# Tuning an antibody Fv against a DUF3788 protein

The target is a DUF3788 domain-containing protein, and the sequence here may be just one domain of it. The site is a mostly helical surface with adjoining loops, where charged and polar side chains lie beside several leucines.

Target sequence: MNWQDAFFQDTKPTFEQINEFINNPLWDKLNKTLVSTYNVEPKLEYSKCSMQRGWNVKYKKRGKSLCTLYPQEGYFKALVIVSESNRVEVDLFINTCCDYIKKIYNEVNFFNGSKWLMIQVDSLLVLNDMLELIKFRA

Starting Fv: VH: QVQLVQSGAEVKKPGASVKVSCKASGYTFTNYFINWVRQAPGQGLEWMGEIVPDSGRAYYDEKFQGRVTMTRDTSISTAYMELSRLRSDDTAVYYCAREAFKLFVGFDYWGQGTTVTVSS VL: DIQMTQSPSFLSASVGDRVTITCRASQSIYSSLAWYQQKPEKAPKRLIYKASTLQSGVPSRFSGSGSGTEFTLTISSLQPEDFATYYCQQLVSYPLTFGQGTKLEIK

The two are predicted to dock like this:
């Protein structure tokens, strides 16, 4: 079952329902880490965008997006933005990441001062690299 | 000083269940995940599963699916592992271990272990 | 599941020897590997994480190296207190599997 078919715009899920749908401890590890590290709370927003339709979970700090999270069955996707002002530092960091993260980073070009990385998070290795990328936004 | 203190040794008959406790102190219990690992006599370490103390949600190795239940009581900072339908090959030392929070780098603190003996 | 295979399973060495223990993963785990030391009747103790980072308080004679599928733990000059069983663990994906262990005995 697709996430967008489980909850419509007028049927807002609870965080417990999101967790149950994902059914993966990586979701708990991510959310706990973000809350404890940045002292922020997640917010639910509905997207009407045809590519990313449905309820998503957003984390922001001081008006900046840390990430946007898209529930999937058994995993989740994360949108992480890399600012061009951090390019040199991130380019060096990417060399230490797993092959999947390197591939995603190199396939996306900077547009209007940022890279928009859509990351499929289905392993501890990917989650760790994603959390390190988020540190550049904070 | 982080400490994980487990319940005492247990002797059980085949078909019974055992519930091992793991009391945490010296840190905020809901901020770290608890993993359960067992070790049969003369054998290596075998990962069983983990629990997220904040939500109570647990993830188990398929080998134990259907026989293991991991729970916690946040009011007393205690995690539990219950193994049902015990067999003689479940005889082992059972450990709880705190998952290192930063960067998922393994288990930084371990309980002293709980010996479970299953004999007829 | 990712299988972790240690070699040798058993090793006998003298005080002062250089000892090397190998861990092989069934697929790439990059550098997401921890090493543990377990003495008889004691809980394991983490020695090394991320393949090569030494845990605070662990003697400098311990070192780790490797990436991908092959990893080594080295004790540069074996001491009597190093008698123990050593385990590697992969931390890339669930289940978080351990190697079968290497028992190190002092001659």
């Amino acid at each position: 079952m697709n996430w967008q078919d489980a909850f419509f715009q007028d049927t807002k899920p609870t965080f417990e329902q999101i967790n149950e749908f994902i059914n993966n401890p990586l979701w708990d590890k991510l959310n706990k880490t973000l809350v404890s590290t940045y002292n922020v709370e997640p917010k639910l927003e509905y997207s009407k965008c045809s590519m990313q339709r449905g309820w998503n979970v957003k984390y922001k700090k001081r008006g900046k997006s840390l990430c946007t999270l898209y529930p999937q069955e058994g995993y989740f996707k994360a949108l992480v933005i890399v600012s061009e002002s951090n390019r040199v530092e991130v380019d060096l960091f990417i060399n230490t990441c797993c092959d999947y993260i390197k591939k995603i980073y190199n396939e996306v070009n900077f547009f209007n001062g940022s890279k928009w990385l859509m990351i499929q998070v289905d392993s501890l290795l990917v989650l760790n690299d994603m959390l390190e990328l988020i540190k550049f936004r904070a | 000083q982080v400490q994980l203190v487990q319940s005492g040794a247990e002797v059980k008959k085949p078909g019974a269940s055992v519930k091992v406790s793991c009391k945490a102190s010296g840190y905020t219990f809901t901020n770290y995940f608890i993993n359960w690992v067992r070790q049969a006599p003369g054998q290596g370490l075998e990962w069983m599963g983990e629990i997220v103390p904040d939500s109570g949600r647990a993830y188990y190795d398929e080998k134990f699916q259907g026989r293991v239940t991991m729970t916690r009581d946040t009011s007393i900072s205690t995690a539990y592992m219950e193994l049902s339908r015990l067999r003689s090959d479940d005889t082992a030392v059972y450990y709880c271990a705190r998952e290192a929070f930063k960067l998922f780098v393994g288990f930084d603190y371990w309980g002293q272990g709980t010996t479970v003996t299953v004999s007829s | 599941d990712i299988q972790m295979t240690q070699s040798p399973s058993f090793l006998s060495a003298s005080v002062g020897d250089r000892v090397t223990i190998t861990c092989r993963a069934s697929q790439s785990i990059y550098s997401s590997l921890a090493w543990y030391q377990q003495k008889p009747e004691k809980a394991p103790k983490r020695l090394i994480y991320k393949a090569s980072t030494l845990q605070s308080g662990v003697p400098s004679r311990f070192s780790g190296s490797g990436s991908g599928t092959e990893f080594t733990l080295t004790i540069s000059s074996l001491q009597p207190e190093d008698f123990a069983t050593y385990y590697c663990q992969q931390l890339v994906s669930y289940p978080l599997t351990f190697g079968q262990g290497t028992k190190l005995e002092i001659k």

All effects on binding described here, like the structures behind them, are computed predictions rather than laboratory measurements. Numbering runs sequentially along each chain and follows no antibody scheme. Binder residues are marked VH or VL, and each round is compared with the parent sequence, meaning the best design up to that point.

## CDR-L3 and CDR-H3 at the leucine patch

Round 1 makes VL V92A in CDR-L3, and the variant is predicted to bind better. Valine rests against target L125 and forms a backbone-to-backbone hydrogen bond with target L124. Alanine keeps the packing without that bond, while VL Y30 gains a hydrogen bond to the backbone of target D99. The smaller side chain may let the light chain settle more comfortably. This variant becomes the parent sequence.

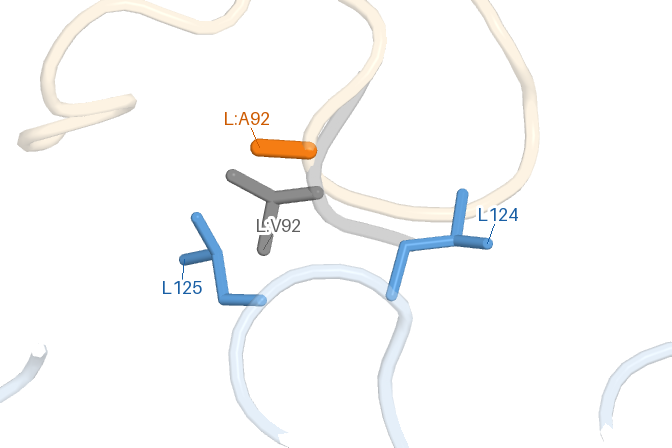
VL V92A beside target L124 and L125, with the old side chain in gray, the new one in orange and target residues in blue. In every panel, a dashed line is a polar contact in that particular model; the text counts only contacts that most of the models share.

In round 2, VL A92L is predicted to be deleterious. Leucine still meets target L125, but VL Y30 loses both its contact with target C98 and its bond to the D99 backbone. New contacts from VH S55 to target D28 and from VH R57 to target N23 do not compensate. With alanine ahead of both valine and leucine, space here seems limited, and alanine stays.

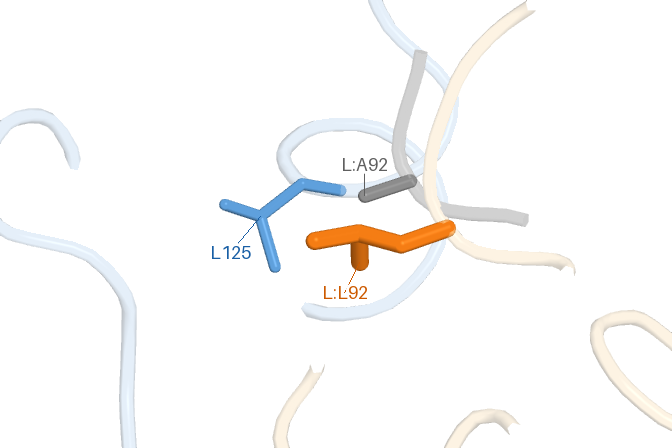
VL A92L next to target L125.

Round 3 pairs VH L103V with VH F104K in CDR-H3, and is expected to reduce affinity sharply. In the parent sequence, VH L103 only grazes target K29, L127, N128 and L131, while VH F104 lies against target L124 and N128. The variant cannot be placed reliably on the target, so its contacts are unknown. Putting a charge against a leucine is a plausible cost, but the two mutations cannot be judged separately. Neither is kept.

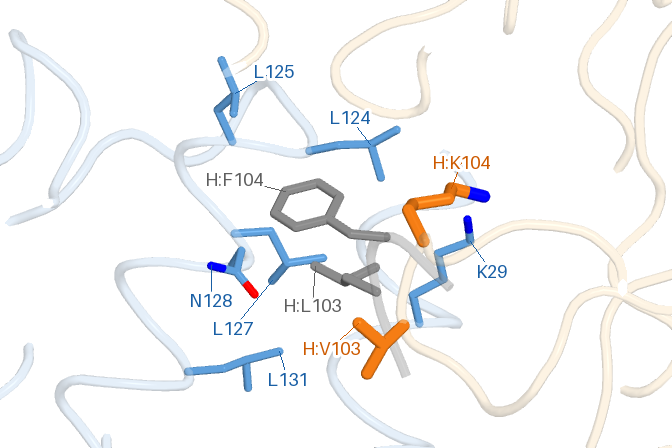
VH L103V and F104K, with the variant laid onto the earlier design's pose, near target K29, L124, L125, L127, N128 and L131.

Round 4 tries VL Y94L, which is predicted to bind worse. This CDR-L3 tyrosine does double duty, covering target P25 and L124 while hydrogen bonding to target K29. Leucine retains only the P25 contact, probably because it is shorter and has no hydroxyl. The tyrosine is retained.

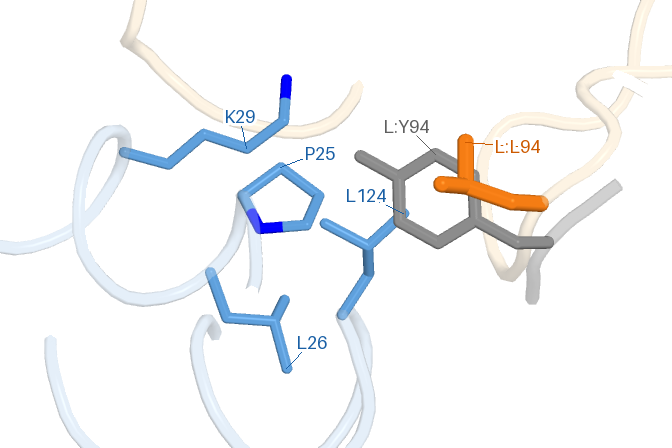
VL Y94L among target P25, L26, K29 and L124.

Round 5 combines VH F101E and VL Y94V, a pair predicted to be strongly deleterious. VH F101, in CDR-H3, has no consistent partner in the parent sequence, and glutamate merely brushes target S36. Valine at VL 94 holds none of tyrosine's contacts with target P25, L124 and K29. That loss looks the likelier cause given round 4, though this pair alone cannot show it. The parent sequence is unchanged.

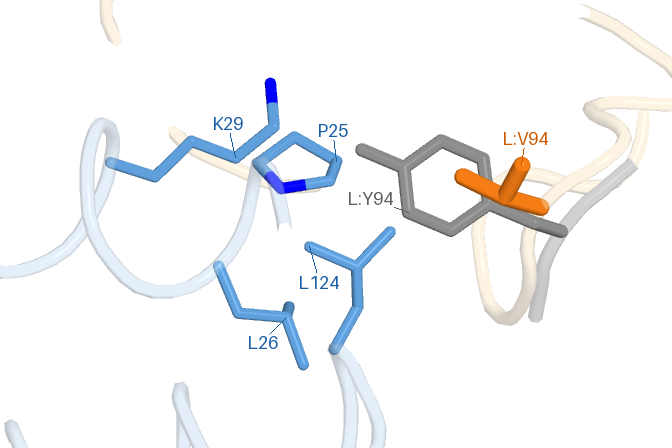
VL Y94V with target P25, L26, K29 and L124.

## CDR-H2 and the surface around target P25

In round 6, VH R57H in CDR-H2 is predicted to be neutral. Arginine hydrogen bonds to target N19 and N23 and lies along N19 and E20. Histidine bonds to target N19 and D28 and sits against N19 and N23, while VH S55 adds a bond to target D28. One polar network apparently substitutes for another, and the parent sequence keeps arginine.

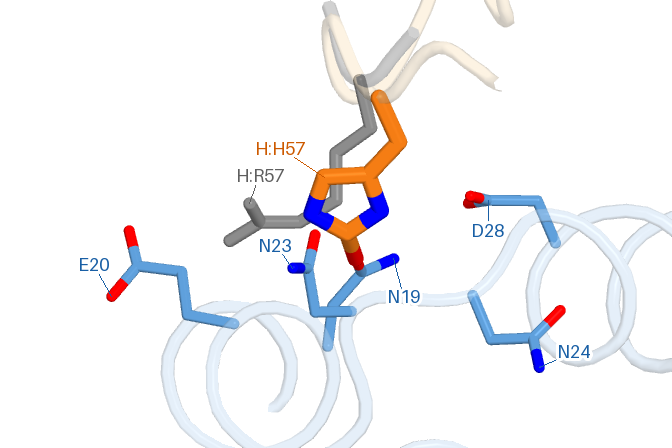
VH R57H facing target N19, E20, N23, N24 and D28.

Round 7 introduces VL Y94G, and the variant is predicted to bind far worse. Glycine removes the side chain that spans target P25, L124 and K29, and no trustworthy binding arrangement emerges. It may also make the loop floppier. Leucine, valine and glycine variants all fall behind, which suggests that tyrosine's reach and hydroxyl suit this spot, so it stays.

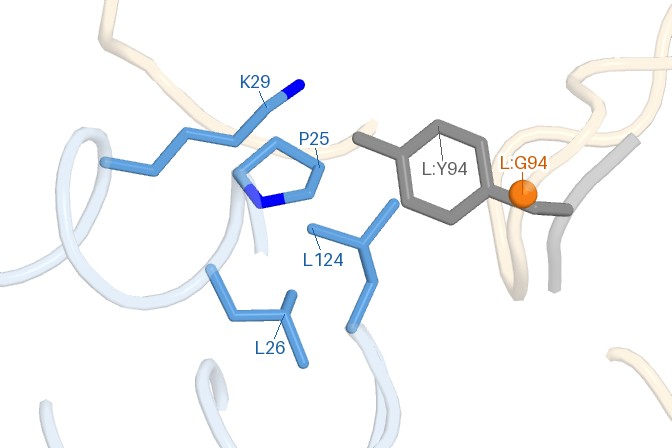
VL Y94G shown with target P25, L26, K29 and L124.

Round 8 brings VH Y59I together with VH L103F, and is expected to reduce affinity. Isoleucine preserves tyrosine's contact with target P25, and phenylalanine turns a glancing approach to target L131 into firmer packing. However, VL Y94 loses its own contact with target P25. Either mutation could be shifting the fit, and both are dropped.

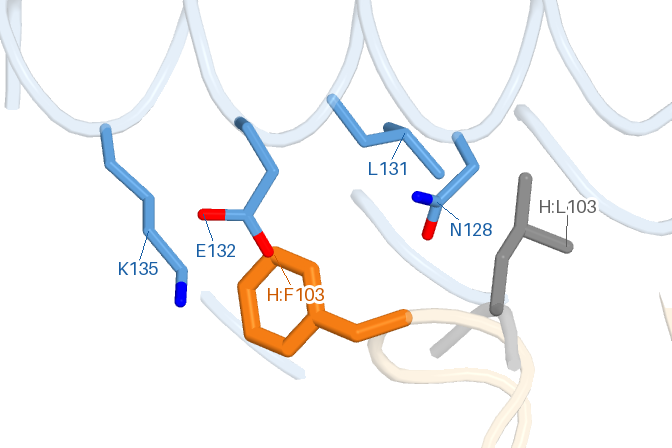
VH L103F, with the old binder laid onto the new pose, near target N128, L131, E132 and K135.

## The target loop at D122 and S123, and the adjoining helix

Round 9 combines VH F101E and VL S93N, and the result is predicted to bind far better. Neither residue at VH 101 has a stable target contact. At VL 93, serine only skims target L124, whereas asparagine nestles against target S123. VL A92 also gains a backbone-to-backbone hydrogen bond with target L125, although VH D54 loses its salt bridge to target K32.

The contacts point toward a closer fit of CDR-L3, but neither mutation is tested alone. The result does show that VH F101E can be tolerated, which strengthens the suspicion of VL Y94V in round 5. VH F101E and VL S93N both enter the parent sequence.

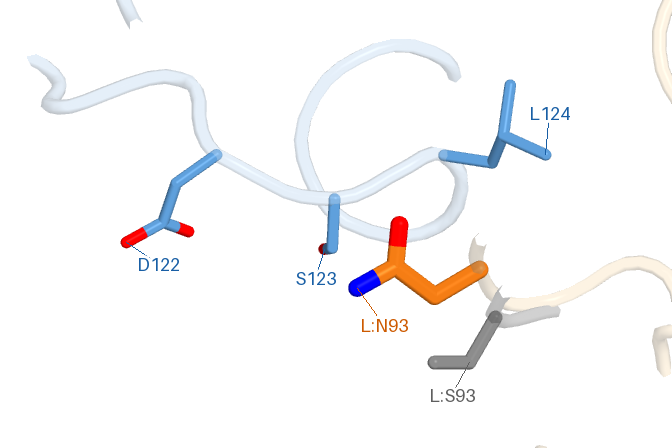
VL S93N alongside target D122, S123 and L124.

Round 10 makes VL A92V and VL N93Q, which together are expected to reduce affinity greatly. In the parent sequence, VL A92 has backbone hydrogen bonds with target L124 and L125 and also packs against L125. Valine keeps only the bond to L125. Glutamine gives up target S123 for a faint touch on L124. Farther away, VH Y59 loses its packing and hydrogen bond with target D28, and VL Y94 loses its bond to target K29. Modest extra bulk at these neighboring positions seems enough to unseat a wider area, and the pair is discarded.

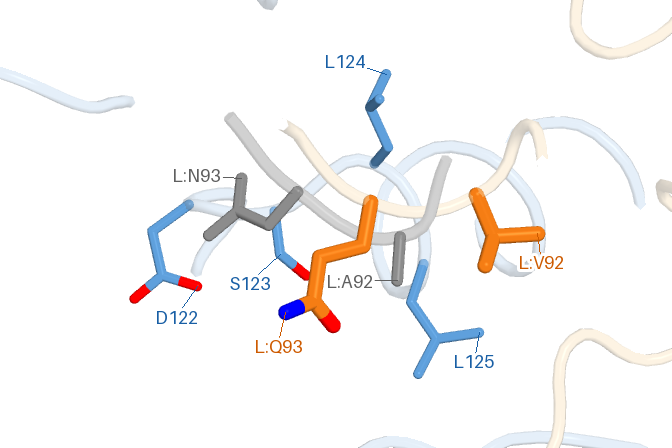
VL A92V and N93Q beside target D122, S123, L124 and L125.

In round 11, VH F104L is predicted to be beneficial. Leucine maintains phenylalanine's contacts with target L124 and N128 and adds L125, while VL N93 gains a hydrogen bond to the backbone of target D122. A branched aliphatic side chain may fit between the target's leucines more easily than a flat ring does. The mutation is carried forward.

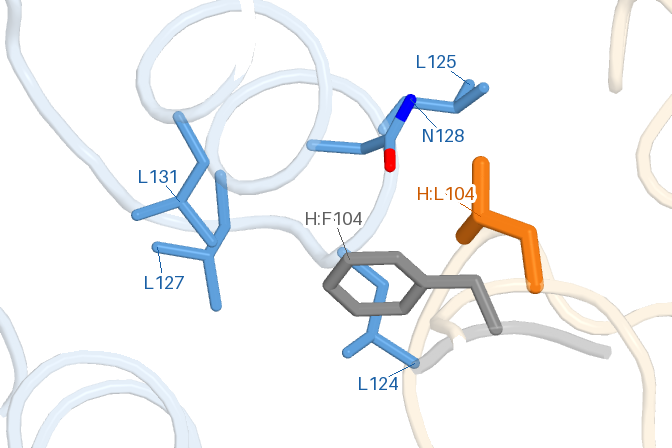
VH F104L with target L124, L125, L127, N128 and L131.

## Charged contacts and the CDR-L1 rim

Round 12 pairs VH E99L in CDR-H3 with VL L91F in CDR-L3, and the variant is predicted to bind worse. At VH 99, a salt bridge to target K29 gives way to simple packing. At VL 91, either residue makes only marginal contact with target L124. Target K32 gains a bond to the VH T30 backbone and a salt bridge to VH D54, but loses its bond to the VH N31 backbone. VH L103 also comes away from target L127 and N128. The lost charge pairing is a reasonable suspect, though it is not isolated. Neither mutation is adopted.

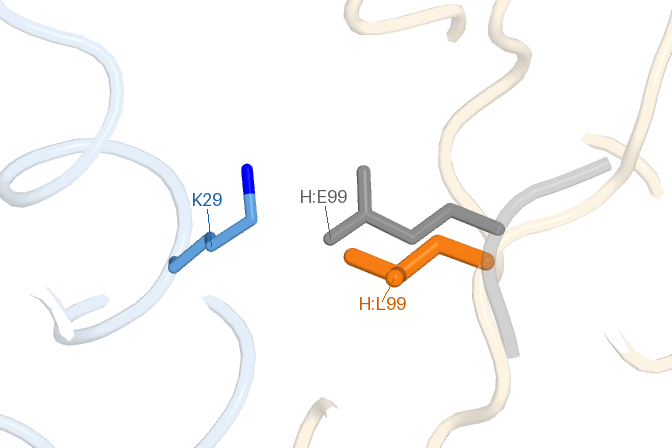
VH E99L opposite target K29.

Round 13 tests VL S28N in CDR-L1, which is expected to leave affinity about the same. Serine and asparagine both sit at the very edge of contact with target L125, so this swap of small polar residues probably has little to act on. Serine remains.

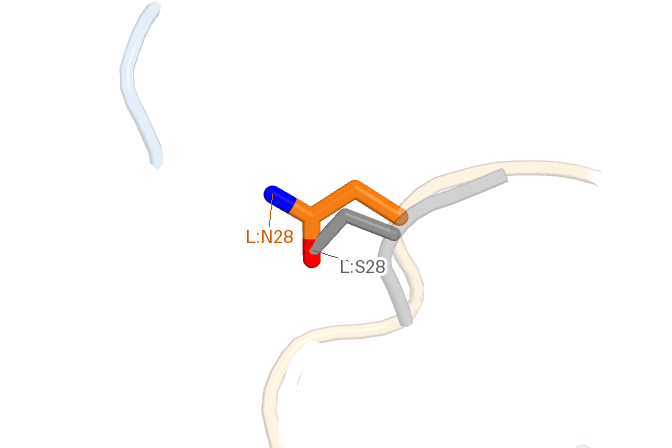
VL S28N, with no target residue near enough to be drawn.

In round 14, VH R57E is predicted to be strongly deleterious. In this parent sequence, arginine forms a salt bridge with target E16, hydrogen bonds to N19 and N23, and lies against N19 and E20. Glutamate keeps only the packing with N19, and a new bond from the VH T30 backbone to target K32 does not make up for it. Since histidine is tolerated in round 6, the likely problem is lost hydrogen bonding plus a negative charge near target E16 and E20. Arginine stays.

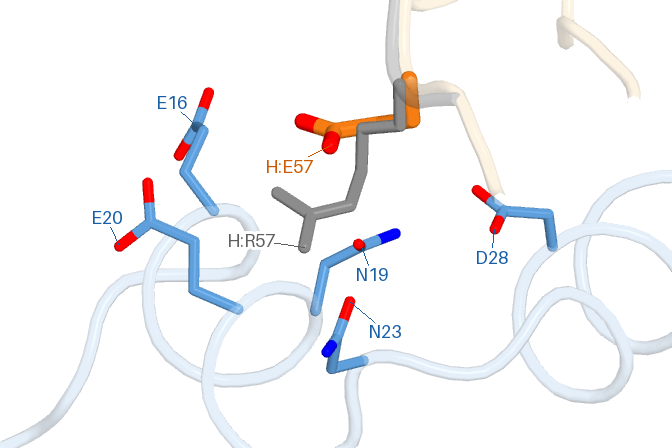
VH R57E near target E16, N19, E20, N23 and D28.

## The interface as a whole

The best design overall is the round 11 variant, carrying VH F101E, VH F104L, VL V92A and VL S93N. It is predicted to bind far better than the starting Fv, and its interface is modelled with confidence.

Final Fv: VH: QVQLVQSGAEVKKPGASVKVSCKASGYTFTNYFINWVRQAPGQGLEWMGEIVPDSGRAYYDEKFQGRVTMTRDTSISTAYMELSRLRSDDTAVYYCAREAEKLLVGFDYWGQGTTVTVSS VL: DIQMTQSPSFLSASVGDRVTITCRASQSIYSSLAWYQQKPEKAPKRLIYKASTLQSGVPSRFSGSGSGTEFTLTISSLQPEDFATYYCQQLANYPLTFGQGTKLEIK

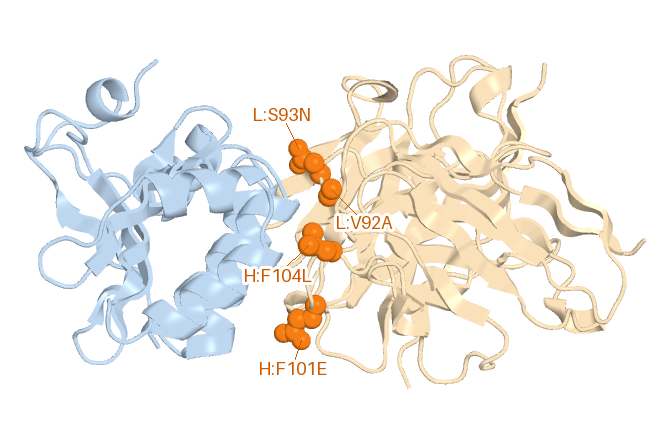
The whole final complex, with the target in pale blue, the binder in pale orange and side chains that differ from the start as orange spheres.

Along target D122 to L125, the predictions favor a closely fitted CDR-L3. That means a small alanine at VL 92, whose backbone pairs with the target's, and asparagine at VL 93. They favor tyrosine at VL 94 to span target P25, L124 and K29. Nearby, they favor medium-sized hydrophobic residues, with leucines at VH 103 and 104 covering the target's leucine-rich helix. VL Y30, which is never varied, flanks this patch at target C98, D99 and L125.

On the polar side, the favored design pairs target K29 with the acids VH E50 and E99, and offers target N19 a hydrogen-bonding partner at VH 57, where arginine and histidine fare about equally. VH F33, V52 and Y59 surround target D28, while VH 101 and VL 28 make little direct contact.

The predictions argue against extra bulk at VL 92, smaller side chains at VL 94 and an acid at VH 57. With less certainty, because these changes come in pairs, they also argue against lengthening VL N93, placing a charge at VH 104 or removing the acid at VH 99.